The target is large ribosomal subunit protein uL29 from Gemmatimonadota, possibly one domain of it: MNAQEIRDLTDDEIDVQIETARTELFDLRFRASFEETDTGMIGKTRRLVARLMTIRHERKQVGDTDG

The starting binder is a nanobody of 126 residues: QVQLVESGGGPVEAGGSLRLSCAASGRTSSIRSMAWFRQAPGKEREFLSVLIWNDGSSSIADSVKGRFTMSRDPAKITVYLQMNGLKPEDTAVYYCAAARLIIPKPSYIERFARDWGQGTQVTVSS

A model of the two together, with the target as the first chain:
Amino acid sequence: MNAQEIRDLTDDEIDVQIETARTELFDLRFRASFEETDTGMIGKTRRLVARLMTIRHERKQVGDTDG
Amino acid sequence: QVQLVESGGGPVEAGGSLRLSCAASGRTSSIRSMAWFRQAPGKEREFLSVLIWNDGSSSIADSVKGRFTMSRDPAKITVYLQMNGLKPEDTAVYYCAAARLIIPKPSYIERFARDWGQGTQVTVSS
Repeated sequence: MNAQEIRDLTDDEIDVQIETARTELFDLRFRASFEETDTGMIGKTRRLVARLMTIRHERKQVGDTDG
Repeated sequence: QVQLVESGGGPVEAGGSLRLSCAASGRTSSIRSMAWFRQAPGKEREFLSVLIWNDGSSSIADSVKGRFTMSRDPAKITVYLQMNGLKPEDTAVYYCAAARLIIPKPSYIERFARDWGQGTQVTVSS
């Protein structure tokens, strides 16, 4: 999910997608503790969480003026 | 804007099969999840299945597990609901829905579905 796709989401949708990505990241890290996993997936998921949170933070600064 | 059009409904005898189709058009690149619901007269809308568009994986409600399956054709931007062993209790209007996020739980799809089809009537006679 790229930045443009995230910007098309509502605040509520971004919040749910952050929850979803964080849950996936936790699962990937848990599985990595006892089985070989694609290390690229952990990195990709971390970057997705960061991108989601960055855009959500930008909206909170603007959204405070929305209400 | 995503437009969803259901088709494939109609009358069918008990024990029969139907395949519903839901074709998406418009801003289809925004679709991340698609789902099927149904609503019988006088009842609440019932979740049936959800599909994650990226990998085609699907989840089916326990009430219809083993009889209904959900699939997709990414070339046509279309999802299907294959319904086997139909019962009079399956009589309802069947709806297709789409969301712009990956839905982690079935309970979220109804809350976050942005686009809904007009529905297709399925009538199962005994």

The site is mostly helical and rich in acidic side chains. Target residues E5, D8, D12, E13, V16, Q17, E19, T20, E24 and L48 lie in helices, and M1, L9 and T10 in loops. Numbering runs sequentially along each chain, without an antibody scheme. All structures and binding outcomes here are predicted, not measured. The starting nanobody, which has no reliable modelled placement on the target, is the current lead at the outset.

Trial 1 makes R32K/I109M, in CDR1 and CDR3 respectively; neither old residue has contacts that can be assigned. Computed binding goes up, and the variant becomes the current lead. Binder K32 forms a salt bridge with target E5 and rests against M1, while M109 makes no lasting contact. The lysine is the likelier contributor, though the replacements are not tested separately. Since arginine is also positive, charge alone cannot explain the gain.

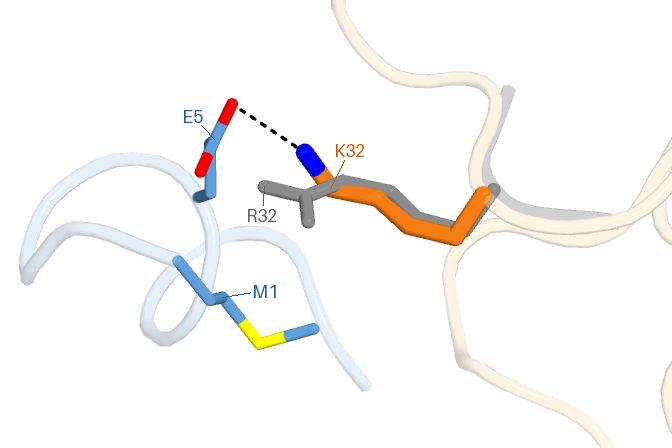
R32K beside target M1 and E5, with the old side chain gray, the new one orange and target residues blue. Each close-up shows one of several predicted models, with close polar atoms joined by dashes; the text follows the consensus of the predictions, so the two can differ.

Trial 2, K32I/Y108M, replaces that lysine and a CDR3 tyrosine lying against target V16. Predicted affinity is lower, so the lead stands. Binder I32 touches target M1 and E5 but cannot form a salt bridge, and M108 only grazes V16. The lost charge pair, the thinner packing or both may be responsible.

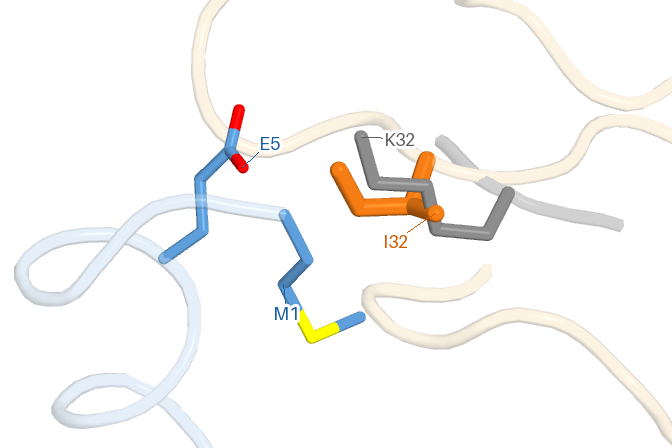
K32I with target M1 and E5.

In trial 3, R100Y/R111M changes two CDR3 arginines. R100 brushes target M1, D8 and L9, and R111 forms a salt bridge with D12. Computed binding goes down sharply, and the variant cannot be placed with confidence. Removing two positive charges plausibly makes the loop a poorer match for this acidic surface.

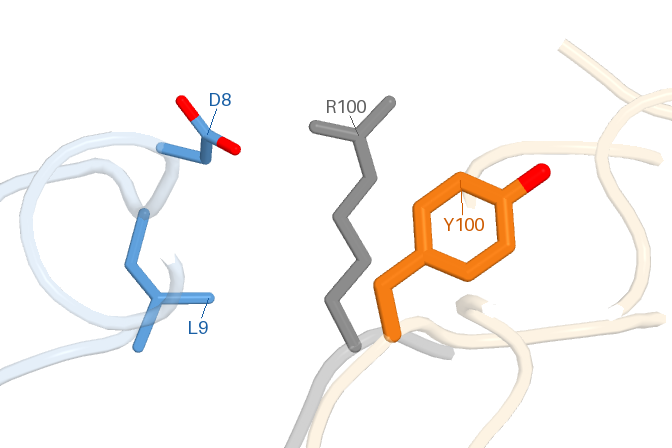
R100Y with target D8 and L9.

Trial 4 is R27N/I102V. In CDR1, R27 has no stable contact; in CDR3, I102 hydrogen-bonds through its backbone to target Q17. Predicted affinity is about the same, and the pair is not adopted. V102 retains the bond and adds packing against target T20. A main-chain bond can survive a conservative side-chain change, which probably accounts for the tolerance.

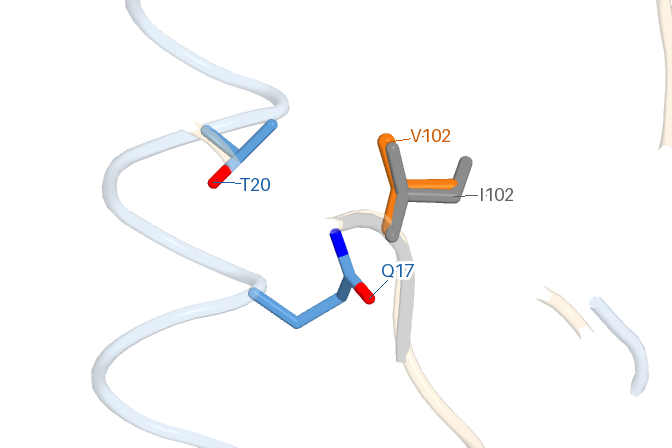
I102V with target Q17 and T20.

Trial 5, R111Y/R114K, alters the arginine paired with target D12 and another in CDR3, R114, which forms a salt bridge with target E13 and a hydrogen bond to the backbone of D8. The variant is far inferior by the score. No dependable pose remains. Lysine keeps the charge at 114 but lacks arginine's broad array of hydrogen-bond donors, while tyrosine removes the charge at 111; either could matter.

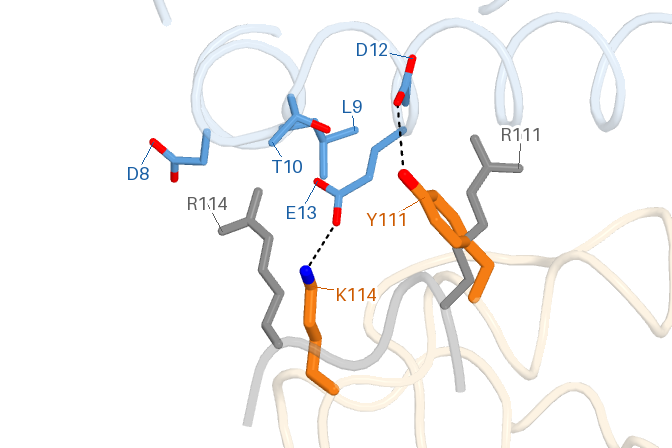
R114K and R111Y with target D8, L9, T10, D12 and E13.

Trial 6 makes Y108D/R114L, replacing the ring on target V16 and the arginine that reaches D8 and E13. The pair is expected to reduce affinity greatly, and the model finds no convincing placement. Adding a negative charge and removing a positive one probably disfavors the approach to so many target carboxylates.

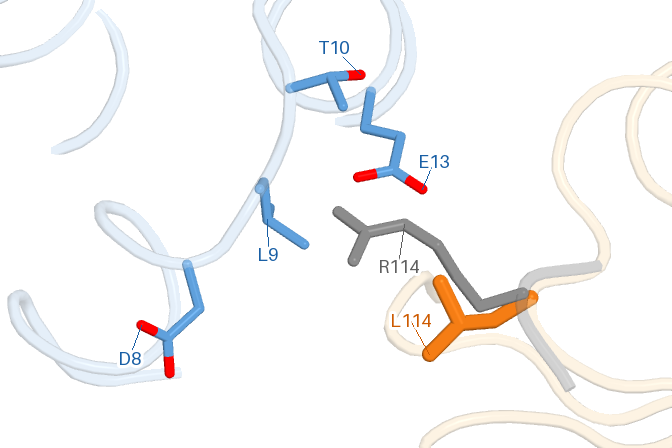
R114L with target D8, L9, T10 and E13.

In trial 7, P104H/Y108H puts two histidines into CDR3, where P104 lies against target V16 and T20 and Y108 against V16. Predicted affinity is higher, and this becomes the current lead. H108 keeps the V16 contact, whereas H104 only skims T20. Elsewhere, binder R100 now packs against target L9, and binder L101 against Q17. The benefit may therefore come from the loop settling differently, since neither histidine gains a partner.

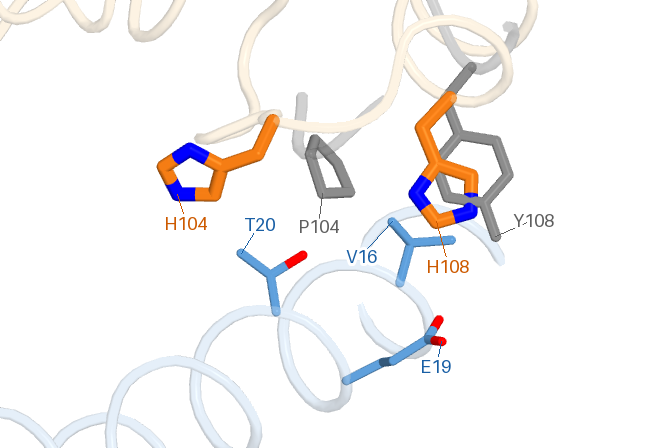
Y108H and P104H with target V16, E19 and T20.

Trial 8, L101K/F112Y, changes two hydrophobic CDR3 residues. L101 sits against target L9, E13, V16 and Q17, and F112 against D12, E13 and V16. Computed binding goes down steeply, leaving no trustworthy pose. Even an acidic helix offers nonpolar surface, including the carbon stems of its charged residues. Burying a charge or a hydroxyl there would likely cost favorable interactions with water.

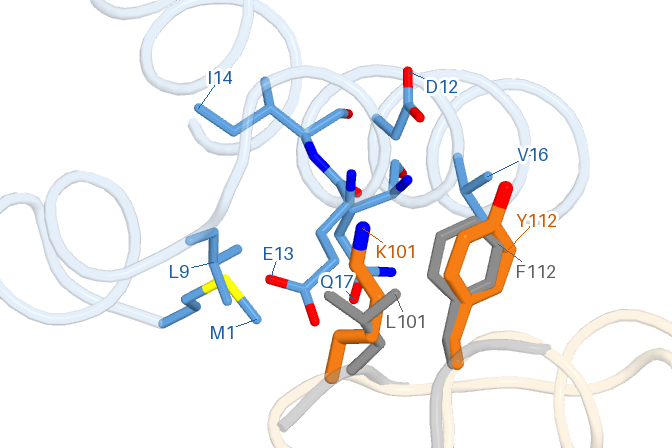
L101K and F112Y, laid onto the earlier design's pose, with target M1, L9, D12, E13, I14, V16 and Q17.

Trial 9 combines replacements in CDR2 and CDR3, S58T/A99S, at positions without persistent target contacts. Computed binding is essentially unchanged, and the lead stays. The new residues do not engage the target either, consistent with small changes outside the interface.

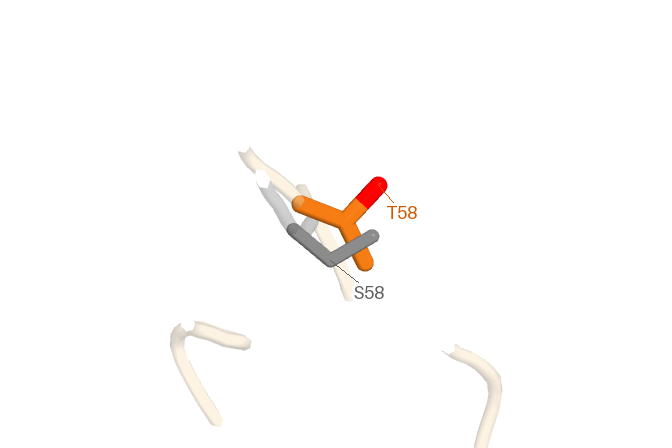
S58T, with no target residue near enough to draw.

Trial 10, H108Y/R114P, restores tyrosine where histidine touches target V16 and replaces the arginine paired with E13. Together they are expected to hurt. Y108 packs against V16 and adds a hydrogen bond to target E19, but P114 has no steady partner, and binder R100 takes up a salt bridge with E13. The new contacts apparently fail to offset the loss of R114 or the backbone restriction that proline brings.

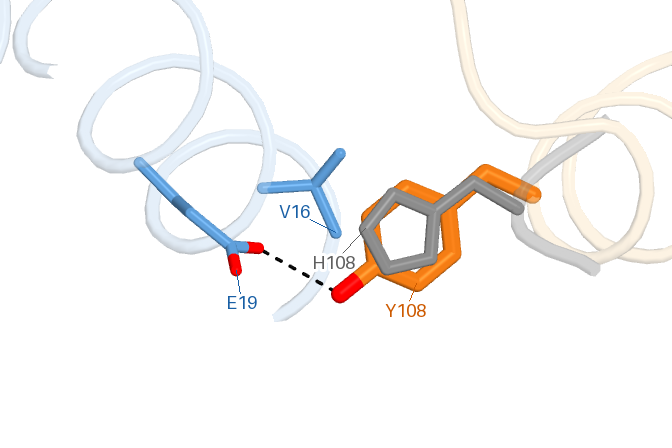
H108Y with target V16 and E19.

Trial 11 makes I102Y/R114Y, at the backbone bond to target Q17 and the salt bridge to E13. The variant is inferior by the score. Y102 keeps its backbone bond, packs against target M1, Q17 and L48, and hydrogen-bonds to the M1 backbone. Y114 packs against and hydrogen-bonds to E13, which again pairs with binder R100. However, binder F112 loses its contact with target D12. That loss and the missing arginine may outweigh the additions: more contacts need not mean better predicted binding.

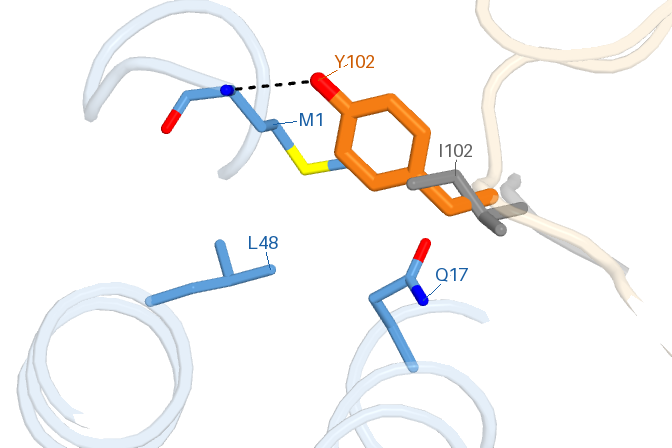
I102Y with target M1, Q17 and L48.

Trial 12 is the single CDR1 replacement S29K, where serine lightly touches target E5. Predicted affinity holds level, and the change is not kept. The lysine also only grazes E5. A positive charge near an acid seems to add little when no salt bridge forms.

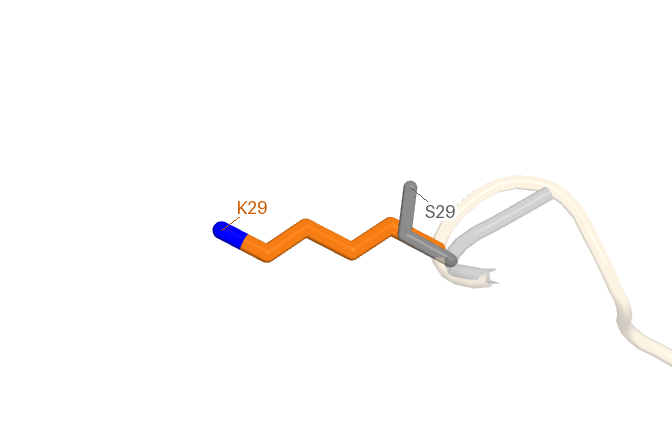
S29K, with no target residue close enough to be shown.

In trial 13, L101G/R114I replaces the leucine against target L9, E13, V16 and Q17, along with the arginine paired with E13. Predicted affinity is much lower, and the binder's placement becomes uncertain. Glycine has no side chain to pack and isoleucine no charge to pair, so two supports are probably lost at once.

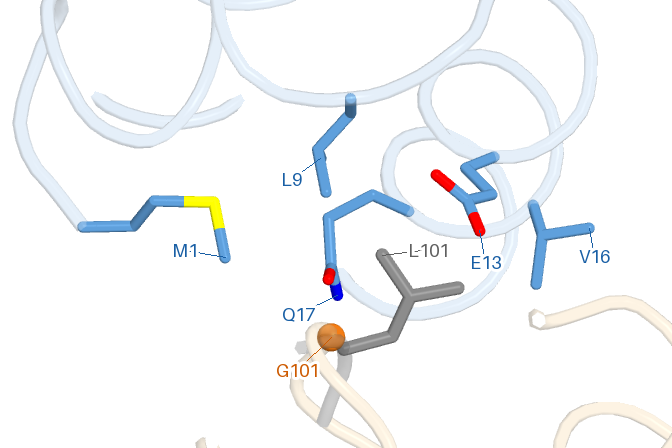
L101G with target M1, L9, E13, V16 and Q17.

Trial 14, I103L, exchanges a CDR3 residue that has no stable target contact for its isomer. The replacement is expected to enhance affinity and enters the current lead. L103 has no stable contact either. The gain belongs to this one replacement, but the contacts do not explain it.

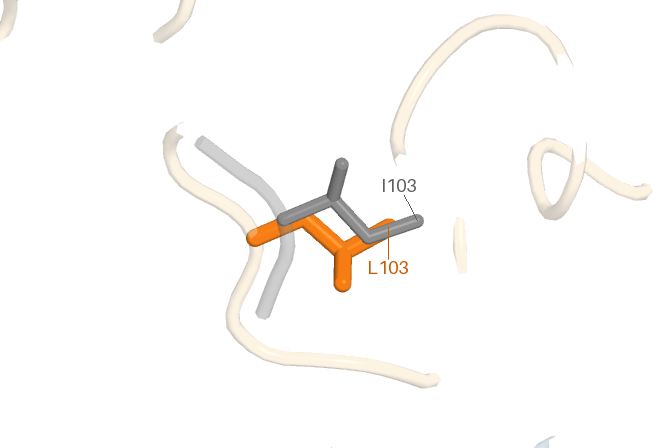
I103L, with no target residue within drawing distance.

Trial 15 makes R27Y/P106G, in CDR1 and CDR3, where neither old residue consistently meets the target. The variant is superior by the score and becomes the current lead. Y27 just reaches target D8, and G106 has no lasting contact. Glycine might let CDR3 relax, or the tyrosine might contribute at the rim, but so faint a contact leaves the cause open.

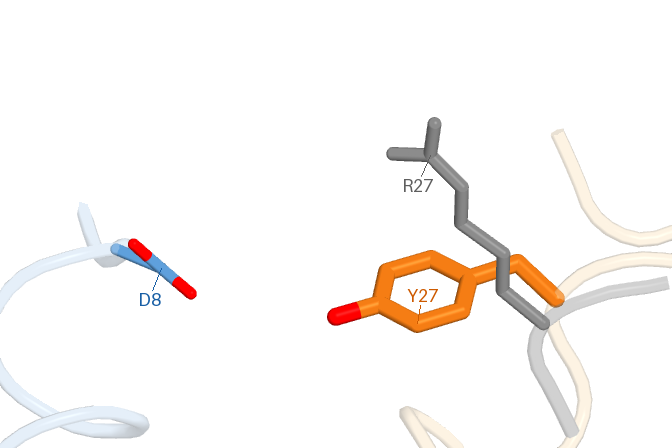
R27Y with target D8.

Trial 16 is L101G/H104F. In the current lead, L101 packs against target L9, E13 and Q17, while H104 brushes T20 and E24. Computed binding goes down by a wide margin. F104 packs against T20, but G101 makes only glancing contact with target M1, L9 and Q17. Lost leucine packing is the likeliest cause, since every variant that replaces L101 fares far worse, although each carries a second change.

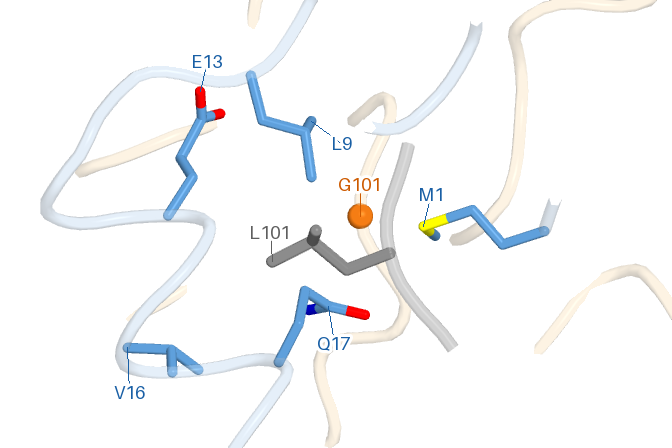
L101G beside target M1, L9, E13, V16 and Q17.

The best design overall is the lead from trial 15, carrying R27Y/R32K/I103L/P104H/P106G/Y108H/I109M. Its predicted affinity is far higher than that of the starting nanobody, and its interface is modelled with moderate confidence.

Its sequence is: QVQLVESGGGPVEAGGSLRLSCAASGYTSSIKSMAWFRQAPGKEREFLSVLIWNDGSSSIADSVKGRFTMSRDPAKITVYLQMNGLKPEDTAVYYCAAARLILHKGSHMERFARDWGQGTQVTVSS

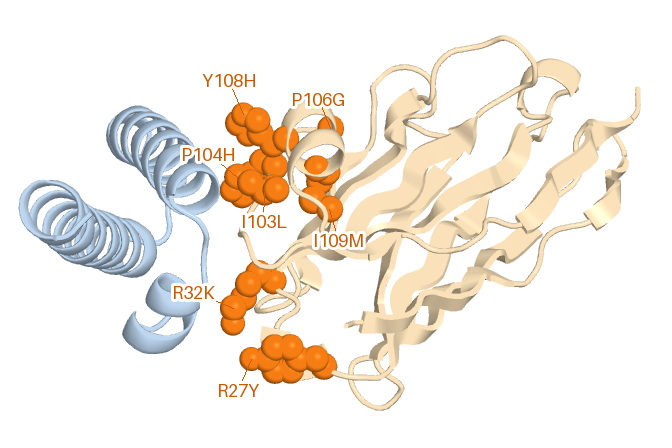
The whole final complex, with the target pale blue, the binder pale orange and side chains that differ from the start as orange spheres.

Against this target, the predictions favor nonpolar packing flanked by well-placed positive charges, mostly from CDR3. Binder L101 covers target L9, E13 and Q17, and F112 covers D12, E13 and V16; both positions appear to need hydrophobic side chains. A ring at binder position 108, histidine in the best design, suits target V16. Binder K32 and R114 supply salt bridges to target E5 and E13 respectively, while R100 lies against L9. Binder position 102 bonds to target Q17 through its backbone and appears to accept valine as well as isoleucine.

The predictions disfavor glycine or a charge at binder position 101, an acid at 108, and the loss of K32 or the arginines at 100, 111 and 114, although all of this evidence comes from paired replacements. They favor keeping the hydrophobic and charged anchors intact while varying nearby loop positions such as 103, 104 and 106, where a change may help with little or no direct contact.